Fitting a helical minibinder to UDP-N-acetylmuramate--L-alanine ligase

The site on this bacterial cell-wall enzyme posed a problem of mixed chemistry. An alanine-rich helix offered a shallow surface for nonpolar side chains, but glutamates and arginines lay around it. A 64-residue binder had to cover the nonpolar part while accommodating those charges. All structures and outcomes here were computed rather than measured, so each statement about binding is a prediction from a modelled interface.

Target sequence: MRALAEFKGVGRRFQRYGEVAGAGGGSFTLIDDYGHHPAEMAATLEAARGAFPGRRIVLAFQPHRYTRTRDCFEDFVKVLSTADGLLLAEVYAAGEAPIVAADGRTLARAIRVAGKVEEDVADMPARILDVARDGDVVITMGAGSIGGVPGRLASVER

Starting binder: DEEDEKKIIEKILIAFLKIFVKILKILFKKAGGDKKSVEDILRIYAIVLQIYDKLRDELEERYP

Predicted starting complex, target first:
């Protein structure tokens, strides 16, 4: 299947990609969501906890804009710390100049959840396959280039 | 001014989402793992987030 993702008002809200084969013969559930504000992310995580009780949630998150990361920094730390595992991608700048105090490395340092590695989005599919365990719920989240990751995971056969 | 109006509306939208998270917690707790109830709650989630996304888009168009 070949589908072009649209940027506005299109279906990246708790989008279920089904089961993805993981390393070692297991599988994980893949969910994609457009959430990029801490309040949106909290809603998605609550939906995941309710839909998949008792399952480990691995969040692959790309912050969107340095100014949002700065302005909501403490709220990001709170919501990201509720995940069971975290893969944090570099900030999607969206044309903004970098803000060192609000970049991915600075945010990752403030979060106390294991697996908080700052990653290039291009490497995110391989990293997810590396860390996901059988029975995990993996959520890809963000409004930037991370939106291309779930399709790559779901379509990888080689 | 328009910047103040945008900020006020954004705060209202975020407050709405925060309340909705609390409602989701209550709904899922009452569902107790019942599959039909969970699917109904996920439909409510999708509708609410679609409305939120549309309102946010209209806000950005009005206050670019």
């Amino acid at each position: 299947m070949r589908a072009l993702a649209e940027f506005k008002g299109v279906g990246r809200r708790f989008q279920r990609y089904g089961e993805v084969a993981g390393a070692g013969g297991g599988s994980f559930t893949l969910i994609d969501d457009y959430g990029h504000h801490p309040a949106e992310m909290a809603a998605t995580l609550e939906a995941a906890r309710g839909a998949f009780p008792g399952r480990r949630i691995v969040l692959a998150f790309q912050p969107h804009r340095y100014t949002r990361t700065r302005d909501c920094f403490e709220d990001f730390v709170k919501v990201l710390s509720t995940a069971d595992g975290l893969l944090l991608a570099e900030v999607y700048a969206a044309g903004e100049a970098p803000i060192v105090a609000a970049d991915g490395r600075t945010l990752a340092r403030a979060i106390r959840v294991a697996g908080k590695v700052e990653e290039d989005v291009a490497d995110m599919p391989a990293r997810i396959l590396d860390v996901a365990r059988d029975g995990d719920v993996v959520i890809t989240m963000g409004a930037g280039s991370i939106g291309g990751v779930p399709g790559r995971l779901a379509s990888v056969e080689r | 001014d328009e910047e103040d109006e945008k900020k006020i509306i954004e705060k209202i939208l975020i407050a709405f989402l925060k309340i909705f998270v609390k409602i989701l917690k209550i709904l899922f707790k009452k569902a107790g793992g019942d599959k039909k109830s969970v699917e109904d709650i996920l439909r409510i989630y999708a509708i609410v987030l679609q409305i939120y996304d549309k309102l946010r888009d209209e806000l950005e168009e009005r206050y670019p």

The binder's first helix ran along the target helix carrying A39, A43, E46 and A47. Its second reached toward the target's R13, F14 and R16, with binder Y45 hydrogen-bonded to target D33 and T44. Each step applied mutations to the best binder so far, called the parent.

With L24Q and E39N, the binder was predicted to bind much less avidly. L24, on the first helix, had rested against target A43 and E46, while E39, on the second, had formed a salt bridge with target R16. The binder adopted a different pose, with Q24 beside target F14 and A47 and hydrogen-bonded to R16, and N39 against target F7. Either mutation could have caused the rearrangement.

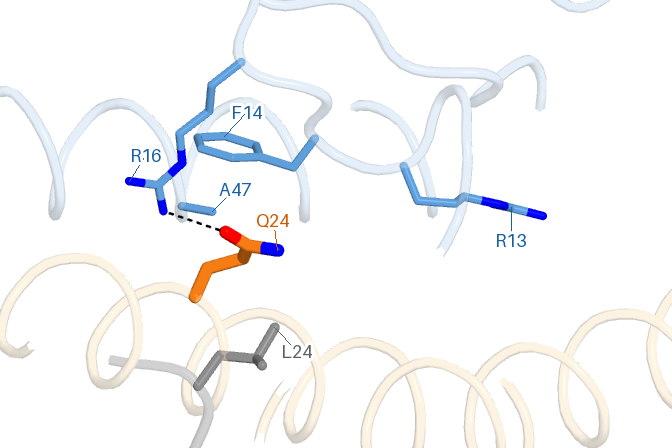
L24Q near target R13, F14, R16 and A47, with the old binder overlaid on the new pose; old side chains are gray, new ones orange and target residues blue. Each close-up shows one of several predicted models, with close polar atoms joined by dashes; only those that persist from model to model count as bonds in the text.

It seemed that L42Y with R56Q left predicted affinity far lower. On the second helix, L42 had touched target F14 and A51, but tyrosine kept only F14. Glutamine gave up R56's salt bridge to target E40, and binder Y52 lost its hydrogen bond to the same glutamate. Poorer packing and lost polar contacts may both have contributed.

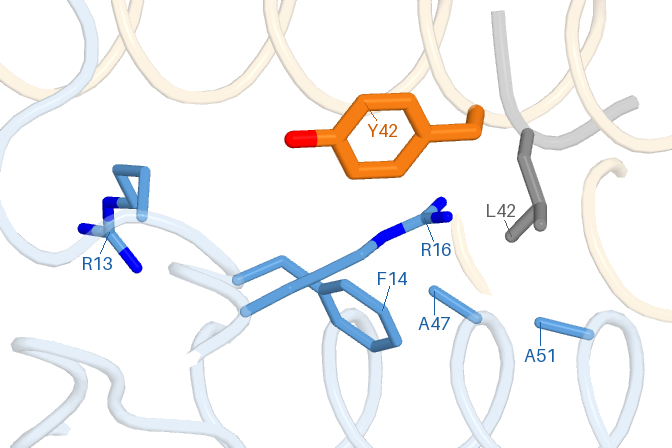
L42Y among target R13, F14, R16, A47 and A51.

The D53S substitution was essentially neutral for predicted affinity. Serine replaced a salt bridge to target R13 with a hydrogen bond, and binder Y52 and R56 lost their polar links to target E40. A negative charge at position 53 appeared dispensable, but the parent was retained.

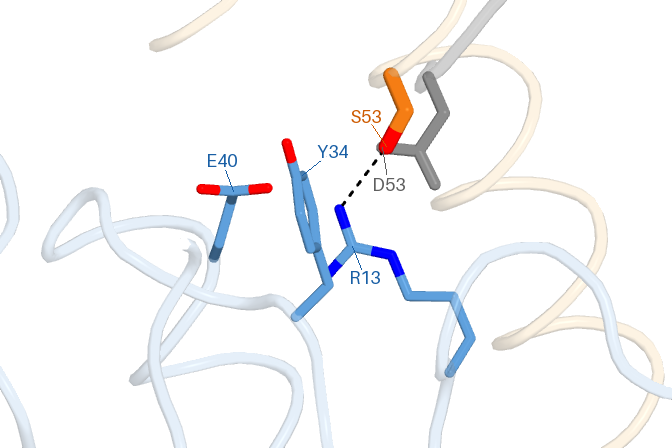
D53S beside target R13, Y34 and E40.

With L17V and D53L, the modelled binder bound less avidly. On the first helix, L17 had spanned target A39 and E40, whereas the shorter valine reached only A39. Leucine at 53 could not pair with target R13 as aspartate or serine had, and made no lasting contact. The two losses could not be weighed separately.

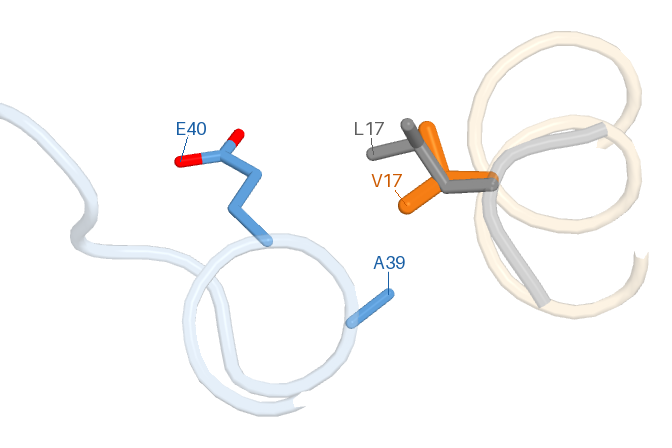
L17V next to target A39 and E40.

L24A together with L42W appeared to leave computed affinity much lower. Alanine no longer reached target A43 or E46. The bulky tryptophan met target F14, I31 and F52 and hydrogen-bonded to the F14 backbone, but the pose shifted and binder Y45 lost its bonds to target D33 and T44. The new contacts evidently did not make up for those lost.

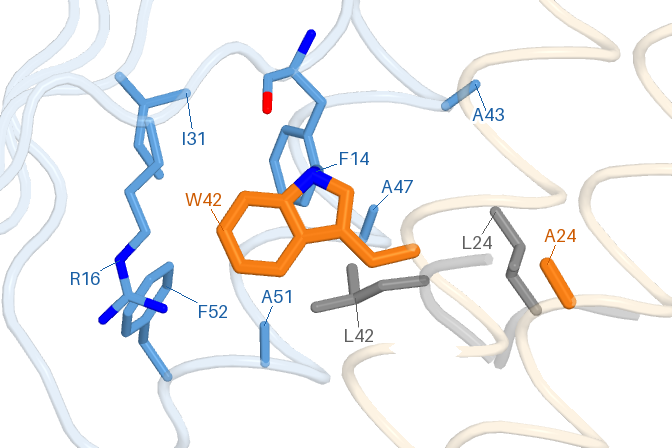
L42W and L24A with target F14, R16, I31, A43, A47, A51 and F52.

The E39M and L42F substitutions were predicted to be about neutral together. Methionine gave up the salt bridge to target R16, while phenylalanine kept target F14 and exchanged A51 for A47. Unless the effects cancelled, the bridge was not essential and position 42 could accept a plain aromatic ring. Neither mutation was carried forward.

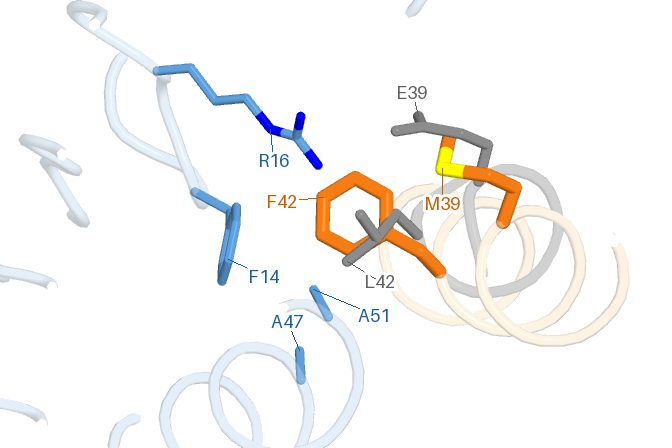
L42F and E39M near target F14, R16, A47 and A51.

With D57E, the binder was expected to bind much as before. Neither acid at this second-helix position touched the target consistently, so the extra methylene presumably had little to act on.

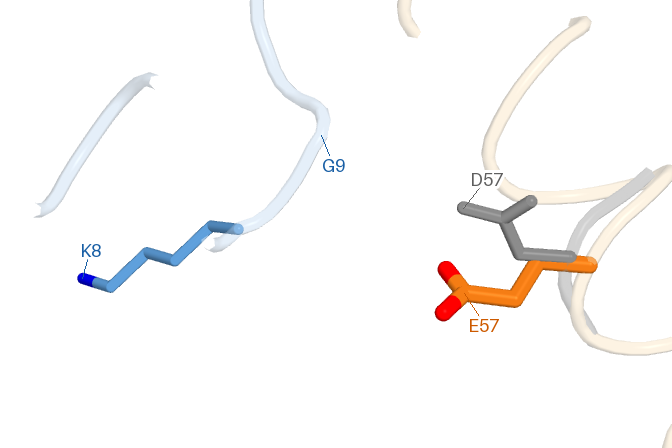
D57E with target K8 and G9.

It seemed that L24K with Y45M left predicted affinity far lower, and the binder could no longer be placed reliably. Lysine introduced a charge where leucine had covered target A43. Methionine removed both the hydroxyl that bonded to target D33 and T44 and the ring that lay among R13, F14, A43, T44 and A47. Either change was a plausible cause.

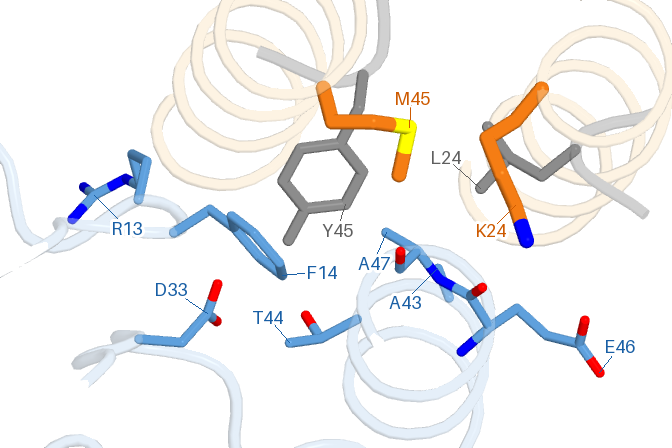
Y45M and L24K with target R13, F14, D33, A43, T44, E46 and A47.

The I14T substitution had little effect on predicted affinity. Isoleucine on the first helix had leaned against target H37 and A39, while the smaller, more polar threonine only grazed A39. Binder R56 also lost its bridge to target E40. The contacts at position 14 seemed peripheral, and the parent stayed unchanged.

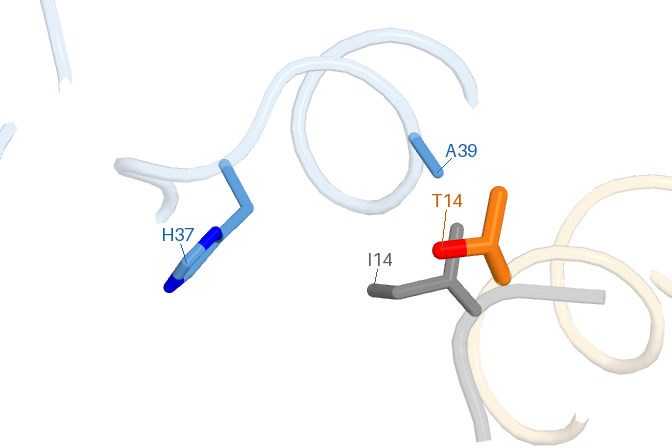
I14T beside target H37 and A39.

With L49E, the binder was predicted to bind less avidly. Glutamate on the second helix lay against target R13 as leucine had, but formed no salt bridge, and binder Y45 lost its contact with that arginine. An unpaired charge near target E40 may have been costly to accommodate.

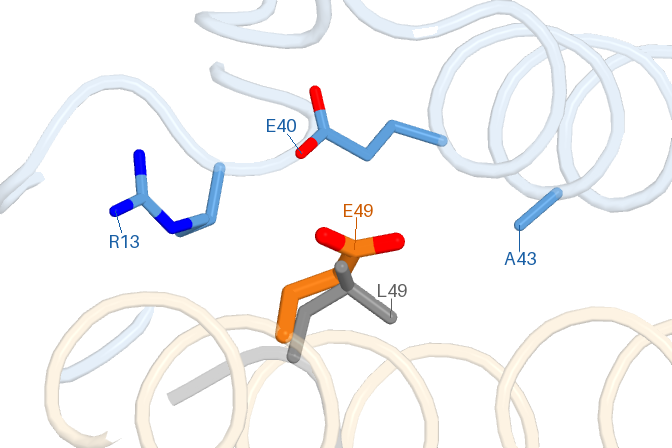
L49E among target R13, E40 and A43.

L24V appeared to leave modelled affinity lower. Valine kept the nonpolar character but lost the contacts with target A43 and E46, while binder Y45 lost its hydrogen bond to target D33. This single mutation suggested that leucine's reach mattered, and that hydrophobicity alone was insufficient.

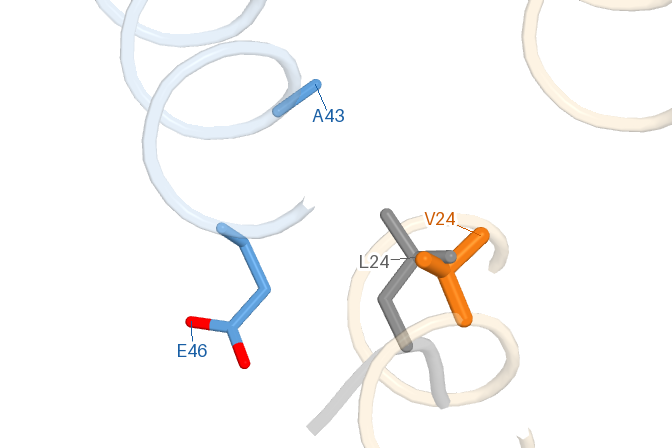
L24V opposite target A43 and E46.

The Y52F substitution enhanced predicted affinity. Removing the hydroxyl from this second-helix residue ended a hydrogen bond to target E40, but the ring stayed against that glutamate, and binder R56 gained a hydrogen bond to target H36. Perhaps the hydroxyl's bond had never repaid the cost of shedding water. This variant became the parent.

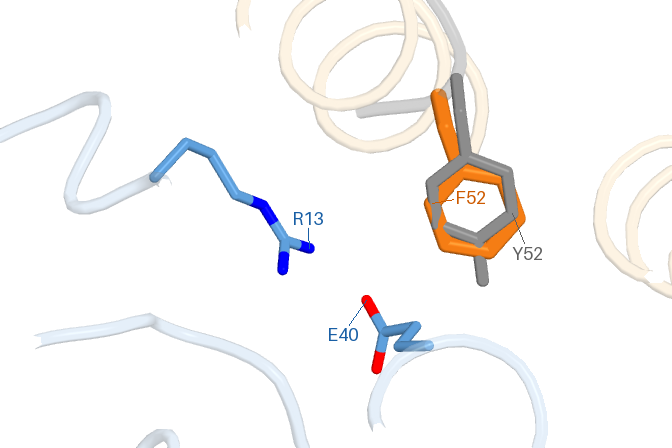
Y52F near target R13 and E40.

With R43Q, the binder was expected to bind about as well as the parent. Neither side chain at this second-helix position had a persistent partner on the target, which probably explained why the charge could be removed. The mutation was not kept.

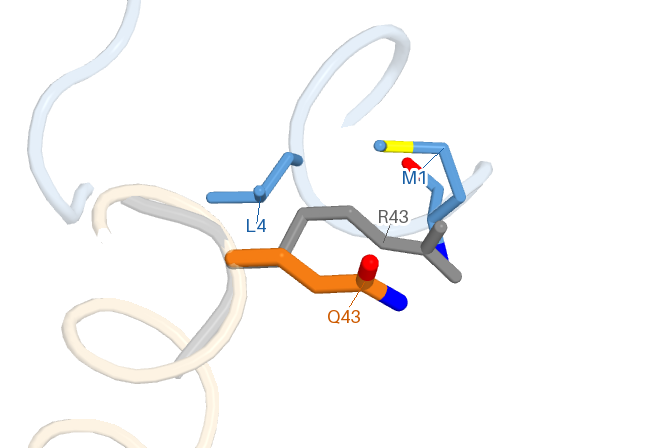
R43Q with target M1 and L4.

It seemed that L24Y with K25D left computed affinity much lower. Despite its size, tyrosine held neither of leucine's contacts. K25 had lain against target E46, and aspartate now put a negative charge beside that acid. Binder V21 also lost touch with target A42. Poor fit and repulsion were both plausible, and the step did not separate them.

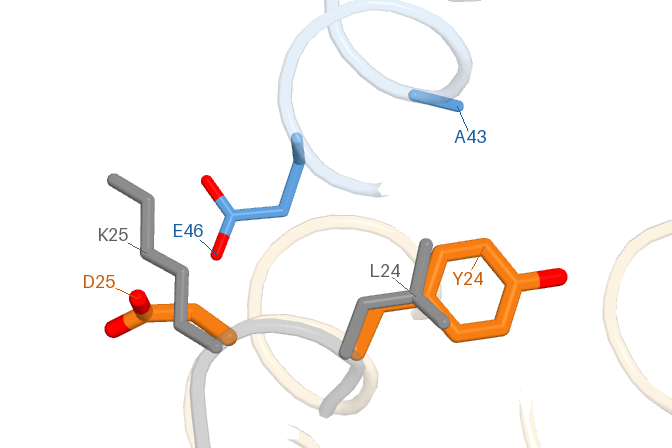
K25D and L24Y facing target A43 and E46.

The E39V and R56H substitutions sharply reduced predicted affinity. Valine lost the bridge to target R16, and histidine lost arginine's links to target H36 and E40. Since E39 had been replaced without a net penalty in an earlier pair, R56H was the likelier cause. That remained uncertain, especially as other variants had lost the E40 bridge harmlessly while keeping the arginine.

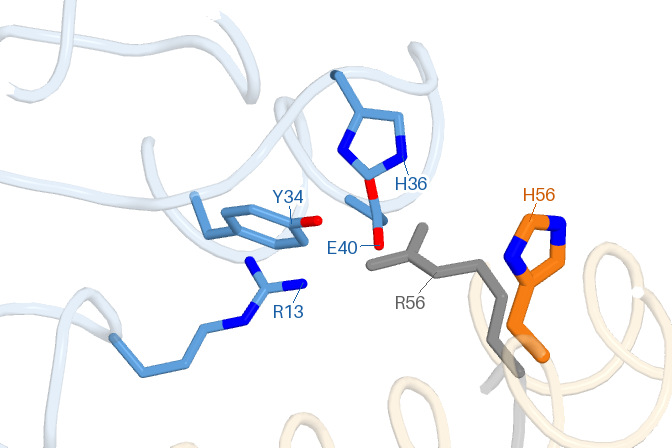
R56H with target R13, Y34, H36 and E40.

With L17M and L49T, the binder was predicted to bind more avidly. Flexible methionine preserved the contacts with target A39 and E40, and the smaller threonine stayed against target R13. Elsewhere, binder F20 gained contact with target A43, binder A46 with target R13, and binder F52 with target H37, although binder I14 and Y45 each lost a contact. The helices may have seated better, but neither mutation could be credited alone. Both joined Y52F in the new parent.

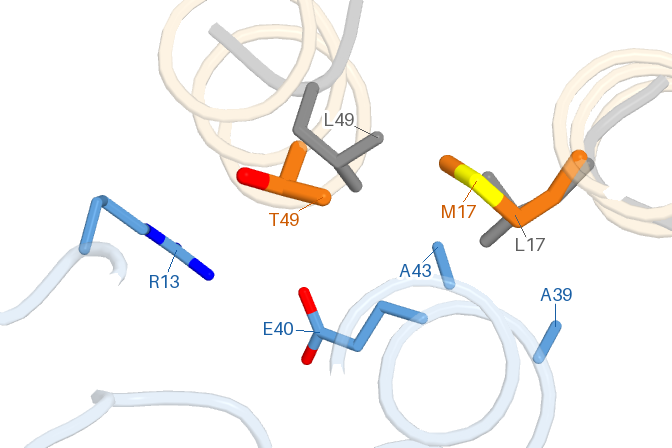
L17M and L49T near target R13, A39, E40 and A43.

L24K on its own appeared to leave predicted affinity far lower, with no dependable binding position. Although target E46 was nearby, a charged side chain apparently could not replace leucine over target A43. The earlier collapse with L24K and Y45M therefore said little about the tyrosine itself.

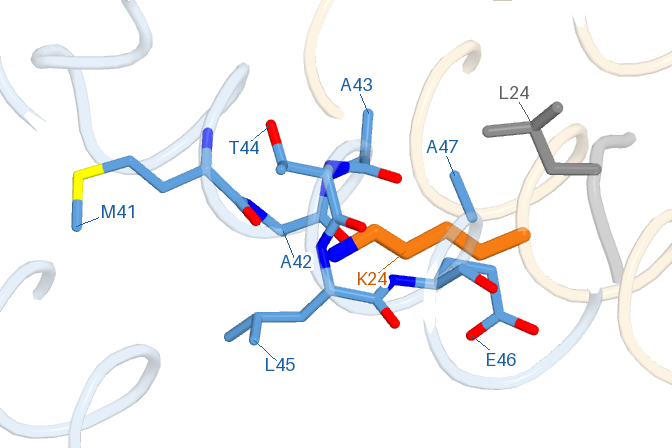
L24K overlaid on the parent's pose, beside target A42, A43, T44, E46 and A47.

The E39Q and T49Q substitutions reduced modelled affinity. Q39 traded the bridge to target R16 for contacts with target E6 and F7. Q49 remained against target R13 and hydrogen-bonded to the backbone of target E40. However, binder A46 lost target R13, and binder F52 lost target H37 and E40. The longer side chain at 49 may have disturbed its neighbours, though its effect was not isolated.

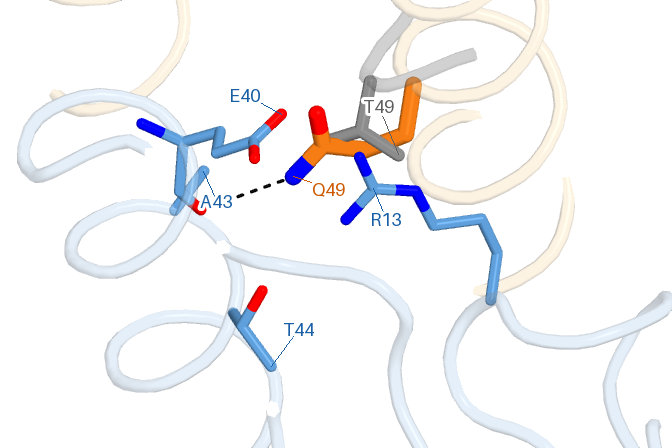
T49Q among target R13, E40, A43 and T44.

With F28M and Q50N, the binder was expected to bind roughly as before. Methionine on the first helix covered target A47 and G50 as phenylalanine had, suggesting that a ring was unnecessary there. Binder residue 50 exchanged contact with target V10 for a hydrogen bond to R13, which binder T49 now bonded too, while binder L24 lost target E46. The added hydrogen bonds brought no net gain, and the parent was retained.

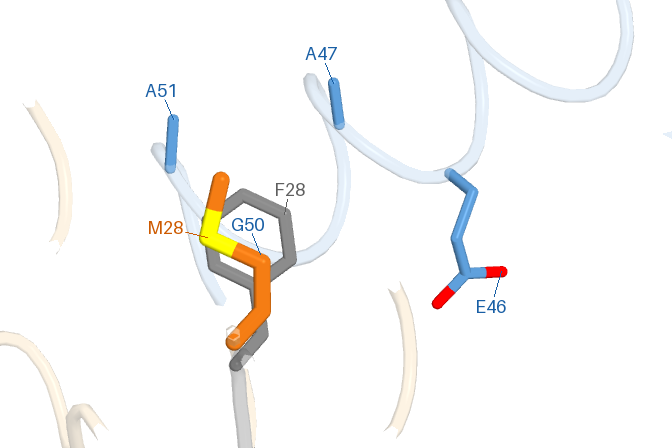
F28M against target E46, A47, G50 and A51.

The best design carried L17M, L49T and Y52F. It had a confidently modelled interface and was predicted to bind better than the starting binder.

Final binder: DEEDEKKIIEKILIAFMKIFVKILKILFKKAGGDKKSVEDILRIYAIVTQIFDKLRDELEERYP

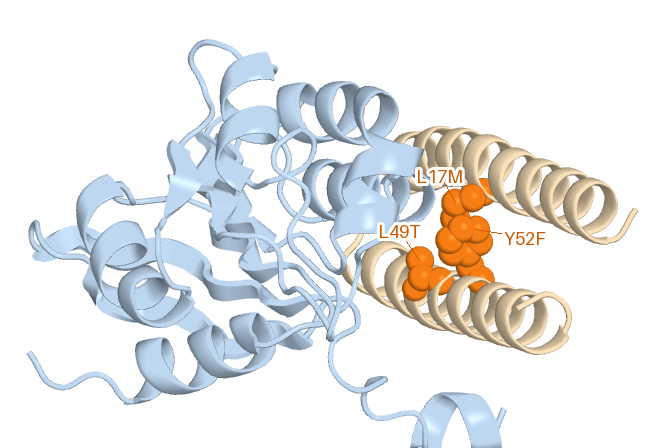
The final complex, with the target pale blue, the binder pale orange and the side chains changed from the start as orange spheres.

The predictions favored a continuous nonpolar face over the target's alanine-rich helix, supplied by binder M17, F20, V21, L24 and F28. Leucine at 24 was the clearest preference, since every variant with a shorter, aromatic, polar or charged replacement fared worse. Methionine was tolerated at 28 within a pair. On the second helix, leucine or phenylalanine at 42 suited target F14, whereas tyrosine and tryptophan appeared only in poorly faring pairs. Binder Y45 sat centrally, with its ring enclosed and its hydroxyl bonded to target D33 and T44, though it was never tested alone.

Around target R13 and E40, the predictions favored phenylalanine over tyrosine at binder position 52, and threonine at 49 in company with methionine at 17. Arginine at 56 seemed worth keeping, on the evidence of paired mutations. Binder positions 14, 43 and 57 accepted the changes tried, and the salt bridges from 39 and 53 appeared replaceable. The choices to avoid were anything tested other than leucine at 24, glutamate at 49 and, less certainly, glutamine at 49 or an acid at 25 facing target E46.